Biochemist: The target is bacterial ribosome-binding factor A, which helps the small ribosomal subunit mature.

Its sequence: MKTGRDKRIAEEVRREVSQIFHYELSDPRILGATVTGVKVSPDLRFARVYYALPGAEERKAAAAAGLKKSTGFVRHLLTERLNMKFSPQLEFFYDESFEIQDKIEQLFGEIEGSSANSKQS

The starting 69-residue minibinder: SPVDFYIRMFERVERDVKRAGNSGTRDRVRILLYPFLELLDLQEDKFGFDFSDIKAKVKAWIKEFDANA

Backbone model:
């Protein structure tokens, strides 16, 4: 019972937080931020929200500050949309995966080019 | 699925490791292994995936390539 209902609620939280990020946040420090993952605690009291944004390392600090300032607003909307008496406390984590993945794809390309050349050796 | 994406990426890495020579290709493959291991760690943290088998292979390759530098 707990597992099935908790899983449905967690998926709903993920969907609603993603929509809030996409449509409801106007702080220029977090413009372009997208939700890349949400992990909700089993007791539904906490949610880790992973996000990414286009841009350099320099934007991370400003985005974190903007999200910290927006946390109450996001949680308020989430509570309203879930139609529940409670919503989880939100923690925001910058998702480094996309920069690392881009670096890996670049290295794949370099290796493929080098492999073509290394046929000569 | 999201897991399949990382499995396919592992297959690309494995192909490059098996094809690596003692040239610049080998050094670039060695450099690739570190961010790939980091990416797997992050996906385990974020989603709870279990990449233990893949990570063990990547770690073994890092050790081998670093020893034969």
């Amino acid at each position: 019972m707990k597992t099935g209902r908790d899983k449905r609620i967690a998926e709903e939280v993920r969907r609603e937080v993603s929509q809030i990020f996409h449509y409801e946040l106007s702080d220029p420090r977090i413009l372009g931020a997208t939700v890349t993952g949400v992990k909700v605690s089993p007791d539904l009291r906490f949610a880790r929200v992973y996000y990414a944004l286009p841009g350099a390392e320099e934007r991370k600090a400003a985005a974190a500050a903007g999200l910290k300032k927006s946390t109450g607003f996001v949680r308020h909307l989430l509570t309203e949309r879930l139609n529940m008496k409670f919503s989880p406390q939100l923690e925001f984590f910058y998702d480094e995966s996309f920069e690392i993945q881009d670096k890996i794809e670049q290295l794949f390309g370099e290796i493929e080019g080098s492999s073509a050349n290394s046929k000569q050796s | 699925s999201p897991v399949d994406f990382y499995i396919r990426m592992f297959e690309r890495v494995e192909r490059d490791v098996k094809r690596a020579g003692n040239s610049g290709t080998r050094d670039r493959v060695r450099i690739l292994l570190y961010p790939f291991l980091e990416l797997l760690d992050l996906q385990e943290d974020k989603f709870g995936f279990d990449f233990s088998d893949i990570k063990a292979k990547v770690k073994a390759w890092i050790k081998e390539f670093d020893a034969n530098a």

Where do they meet?

Structural biologist: Mainly along a target helix bearing Ile100, Ile104, Leu107, Phe108 and Ile111. The binder's first two helices cover this hydrophobic stripe, and the second extends to the target's Tyr50, on a strand, and Asp95, in a loop. All structures and binding effects here are computed, not measured.

Biochemist: What do Thr25Val, Ile31Glu and Lys46Ile do together in the binder's second helix?

Structural biologist: Computed binding goes up. Val25 rests against the target's Ile111, which threonine only grazed, while Glu31 largely gives up contact with Leu107. Ile46 loses lysine's salt bridge to Asp95 but stays on Tyr50. The binder's Leu42 and Asp45 now meet that ring too, with Asp45 adding a hydrogen bond. Closer packing there may outweigh the lost charge pair, though no mutation can take sole credit. All three enter the baseline, the design that subsequent mutations build on.

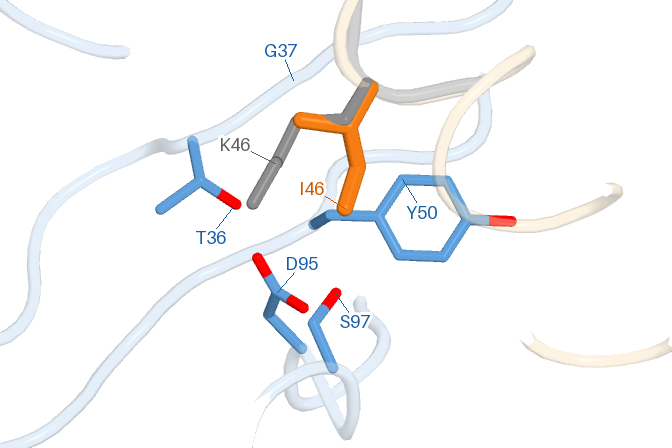
Lys46Ile near target Tyr50 and Asp95, with the old side chain gray, the new one orange and target residues blue. Only one of the repeated predictions is pictured each time, with dashes for its possible hydrogen bonds; only those that persist from model to model count as bonds in the text.

Biochemist: What about Asp16His, Val25Thr and Ile46Ala?

Structural biologist: That combination comes out behind in the prediction. His16 adds contacts with the target's Phe108 and Glu112, and Thr25 still meets Ile111. Ala46 touches Tyr50, but the binder's Leu42 and Asp45 lose their hold on it. Alanine may be too small to support that cluster, although it isn't tested alone. The baseline stays.

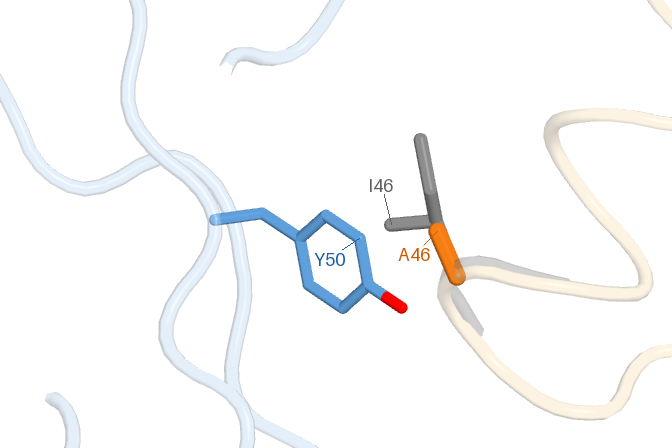
Ile46Ala beside target Tyr50, with the old binder laid onto the new pose.

Biochemist: And Phe36Met, Glu38Asp and Leu39Pro?

Structural biologist: The predicted effect is strongly negative, and the binder can't be placed reliably. In the baseline, Phe36 covers the target's Ile104, Glu38 lies against Ile100, and Leu39 touches both, plus Ser97 and Gln101. Proline lacks the backbone hydrogen needed for helical hydrogen bonding, so it is my main suspect among the three.

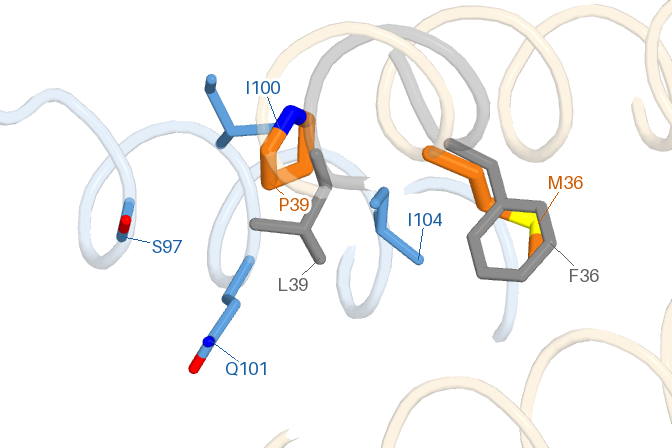
Leu39Pro and Phe36Met laid onto the earlier pose, near target Ser97, Ile100, Gln101 and Ile104.

Biochemist: How does Glu31Trp fare?

Structural biologist: It gives a poorer predicted binder. Tryptophan, like glutamate, only brushes the target's Leu107. The contacts offer no clear explanation, though a large ring left mostly exposed could be a cost.

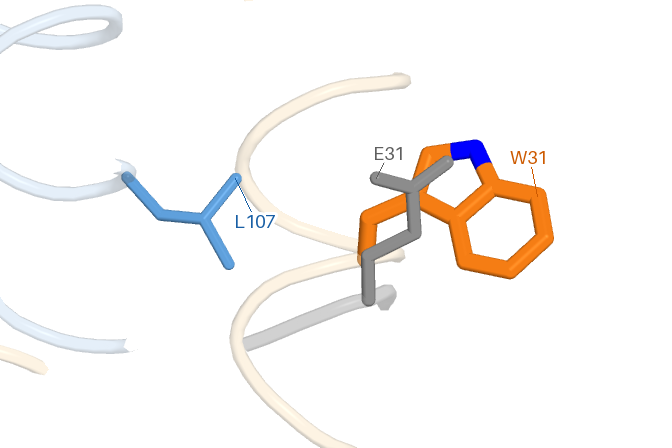
Glu31Trp beside target Leu107.

Biochemist: What happens with Phe47Gln?

Structural biologist: It is predicted to stabilize the complex. Neither side chain has a lasting contact with the target, but the neighboring binder residue, Ile46, now reaches the target's Asp95. The benefit is presumably indirect, perhaps from how this end of the helix settles. Gln47 joins the baseline.

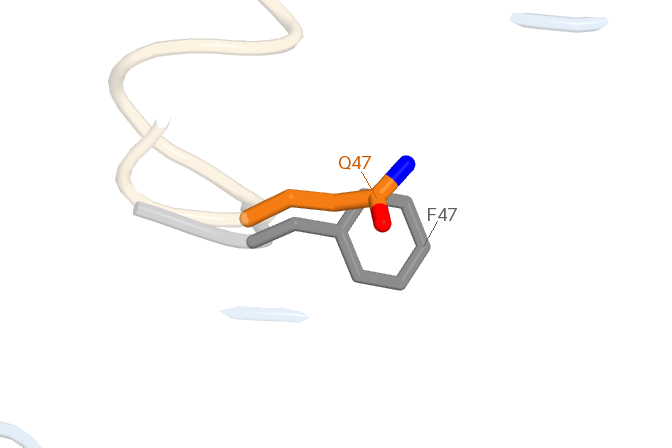
Phe47Gln, with no target residue close enough to draw.

Biochemist: And Glu38Asp on its own?

Structural biologist: Computed binding is about level, so it isn't kept. The shorter acid nearly loses the target's Ile100, suggesting that this contact is dispensable, and that the earlier triple mutation suffered mainly from its other changes.

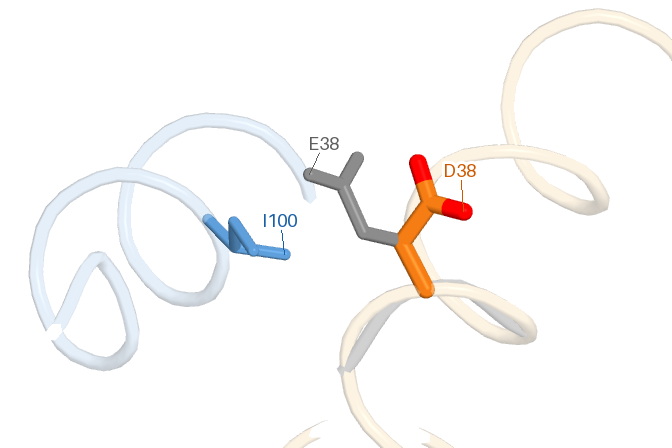
Glu38Asp beside target Ile100.

Biochemist: What comes of Arg19Ser, Val25Leu and Leu32Trp?

Structural biologist: Computed binding goes down. Binder position 19 is peripheral either way, and Leu25 keeps the target's Ile111 but loses Ser114. Trp32 meets the same target residues as leucine: Ile104, Leu107, Phe108 and Ile111. However, the binder's first helix loses contacts, including Arg12's salt bridge to Glu105. The bulky ring may wedge that helix away, but this trial doesn't isolate it.

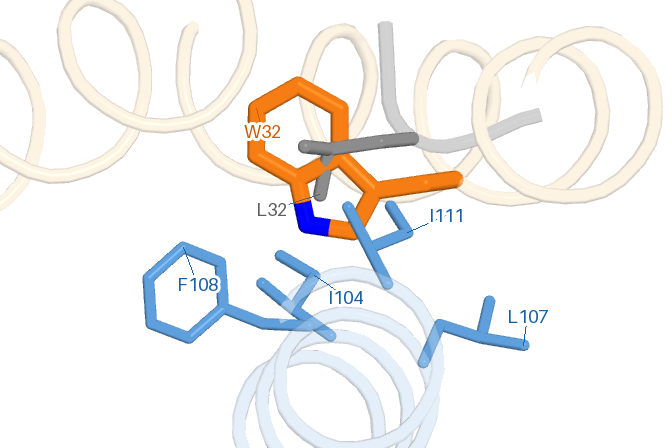
Leu32Trp among target Ile104, Leu107, Phe108 and Ile111.

Biochemist: What does Ile46Tyr do?

Structural biologist: It comes out far behind in the prediction. Tyrosine still touches the target's Tyr50 and Asp95, but the binder's Leu42 leaves Tyr50. The binder's Asp45 also loses a salt bridge to Arg48 and trades packing against Lys39 for a backbone hydrogen bond. The aromatic ring seems to disturb neighbors that isoleucine accommodates.

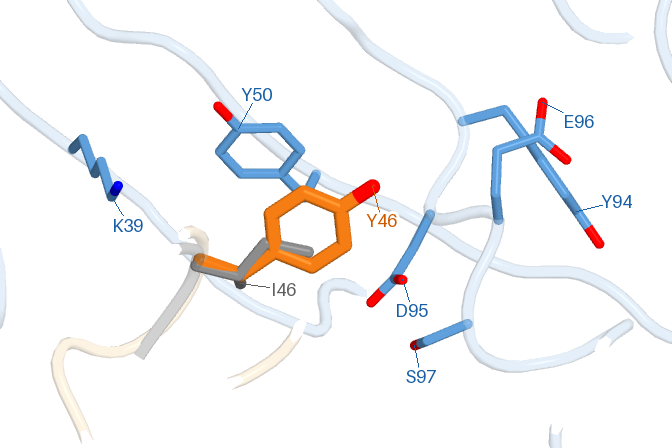
Ile46Tyr near target Lys39, Tyr50 and Asp95, with the old binder laid onto the new pose.

Biochemist: How about Leu32Met?

Structural biologist: The predicted effect is roughly neutral, and leucine stays. Methionine reaches the same hydrophobic patch on the target helix. Being flexible and close to leucine in size, it can plausibly fit where tryptophan might crowd.

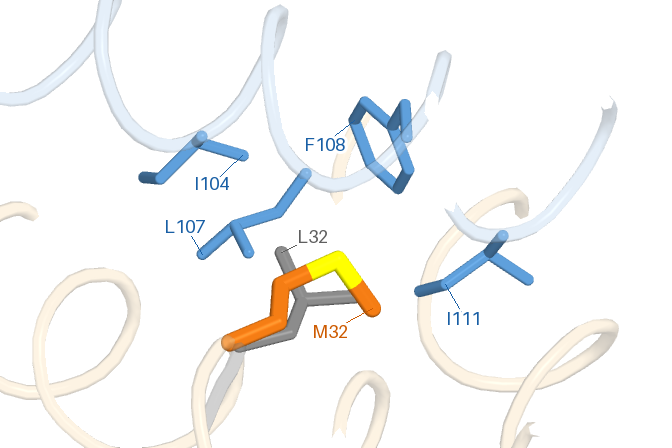
Leu32Met among target Ile104, Leu107, Phe108 and Ile111.

Biochemist: And the trial with Phe5Tyr, Asp16Arg and Glu44Pro?

Structural biologist: Together they are predicted to destabilize the complex severely. Tyr5 adds a hydrogen bond to the target's Gln101, and Arg16 exchanges Ile111 for Phe108 and a salt bridge with Glu112. Yet the binder's Met9 loses Phe108, its Leu32 loses Ile111, and its Asp45 loses the bridge to Arg48. Pro44 hardly reaches the target but could distort the second helix. The blame can't be apportioned.

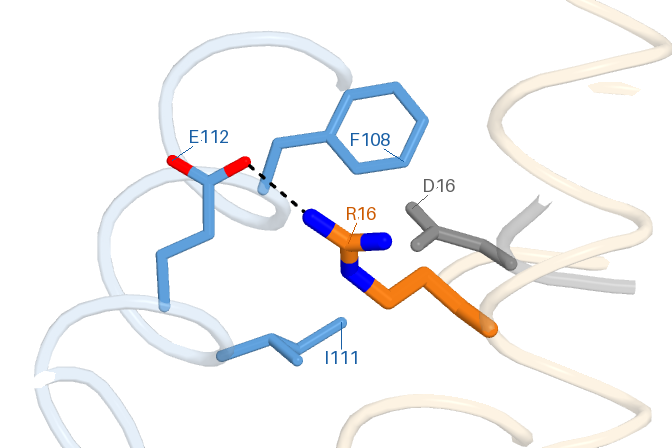
Asp16Arg near target Phe108, Ile111 and Glu112.

Biochemist: What is the effect of Glu31Asp?

Structural biologist: Computed binding scarcely moves, so glutamate remains. Both acids only skim the target's Leu107, consistent with an edge position that faces mostly water.

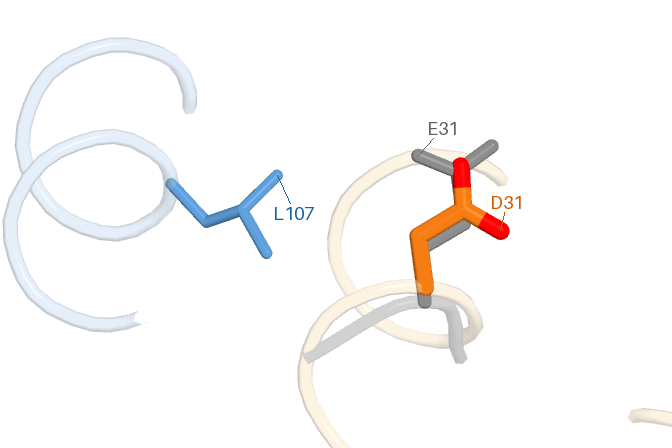
Glu31Asp beside target Leu107.

Biochemist: What about Asp16Leu, Arg28His and Phe36Tyr?

Structural biologist: The result is a poorer predicted binder, and it sits differently. Leu16 meets the target's Ile104, Leu107 and Phe108 instead of Ile111. His28 makes a hydrogen bond to Glu110 where arginine made a salt bridge, and Tyr36 comes off Ile104. The binder's Met9 and Val13 lose Phe108, and its Val29 loses Ile111. New contacts around the target's Ser97 and Gln101 apparently don't repay the disrupted packing.

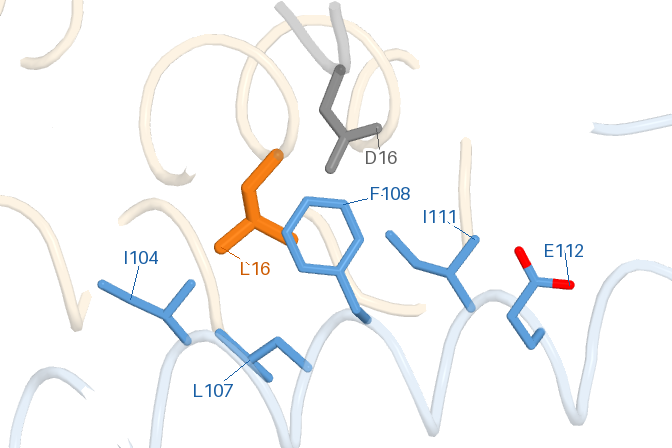
Asp16Leu near target Ile104, Leu107, Phe108 and Ile111.

Biochemist: And Asp27Ala?

Structural biologist: It comes out about even in the prediction and isn't adopted. Neither residue engages the target steadily, which may be why removing the charge matters little.

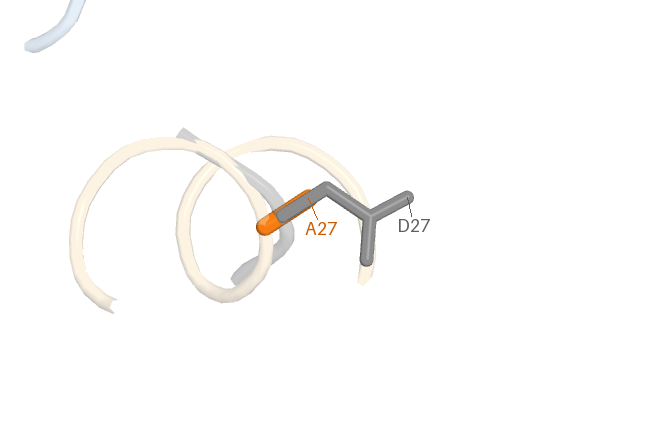
Asp27Ala, with no target residue near enough to show.

Biochemist: How does Phe5Ser fare?

Structural biologist: Predicted binding is essentially unchanged, and Phe5 stays. Serine gives up the ring's contact with the target's Gln101, so packing against that polar residue probably contributes little.

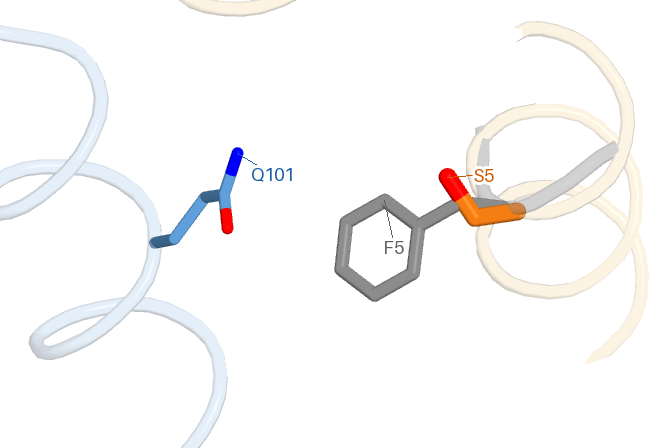
Phe5Ser beside target Gln101.

Biochemist: What happens with Pro35Arg?

Structural biologist: Computed binding goes down sharply. Proline sits against the target's Ile104, whereas arginine lies on Ile100 and forms a salt bridge with Glu96. The binder shifts, and its Met9 leaves Ile104 and Phe108 for Gln101. A long, charged side chain seems ill suited to this hydrophobic spot, and proline may also shape the helix usefully here.

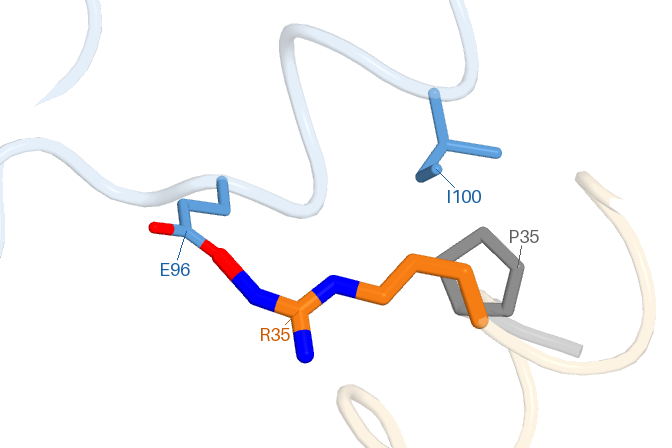
Pro35Arg near target Glu96 and Ile100, with the old binder laid onto the new pose.

Biochemist: And Asp16Asn?

Structural biologist: The predicted effect is negligible, so it isn't carried forward. Asparagine keeps the target's Ile111 and hydrogen-bonds to Glu112, which also pairs with the binder's Arg12. Such polar contacts may do little more than replace interactions with water.

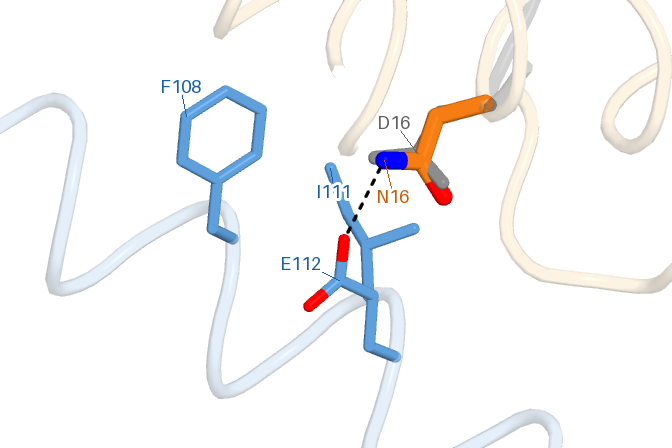
Asp16Asn near target Phe108, Ile111 and Glu112.

Biochemist: Which design is best overall?

Structural biologist: The one carrying Thr25Val, Ile31Glu, Lys46Ile and Phe47Gln. It comes out far ahead of the start in the prediction, with a confidently modelled interface.

Its sequence: SPVDFYIRMFERVERDVKRAGNSGVRDRVRELLYPFLELLDLQEDIQGFDFSDIKAKVKAWIKEFDANA

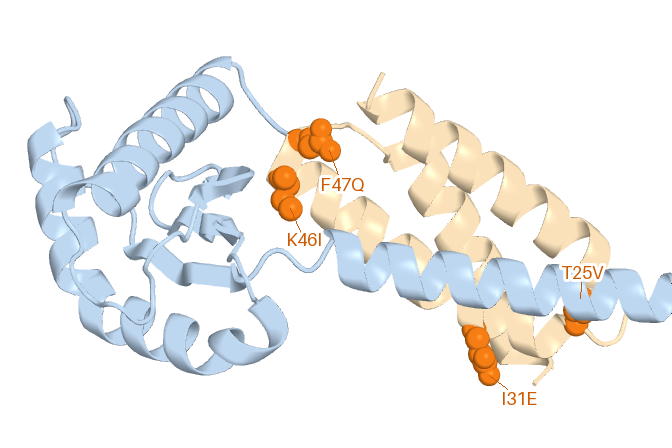
The final complex, with the target pale blue, the binder pale orange and side chains that differ from the start as orange spheres.

Biochemist: So what does this target want from a binder?

Structural biologist: The predictions favor close hydrophobic cover of its helix, supplied by the binder's Met9, Val13, Val25, Val29, Leu32, Pro35, Phe36 and Leu39. Position 32 takes leucine or methionine, and position 35 prefers compact proline to arginine. At the rim, the binder's Arg12 and Arg28 pair with the target's Glu105 and Glu110.

Around the target's Tyr50, they favor isoleucine at binder position 46, alongside Leu42 and Asp45, with polar glutamine at 47. Binder positions 5, 27 and 38 look tolerant, and 31 accepts either acid. They disfavor large aromatics at 31, 46 and probably 32, and new prolines in the second helix are suspect. An extra salt bridge or hydrogen bond appears to be a poor trade when it costs the central hydrophobic packing.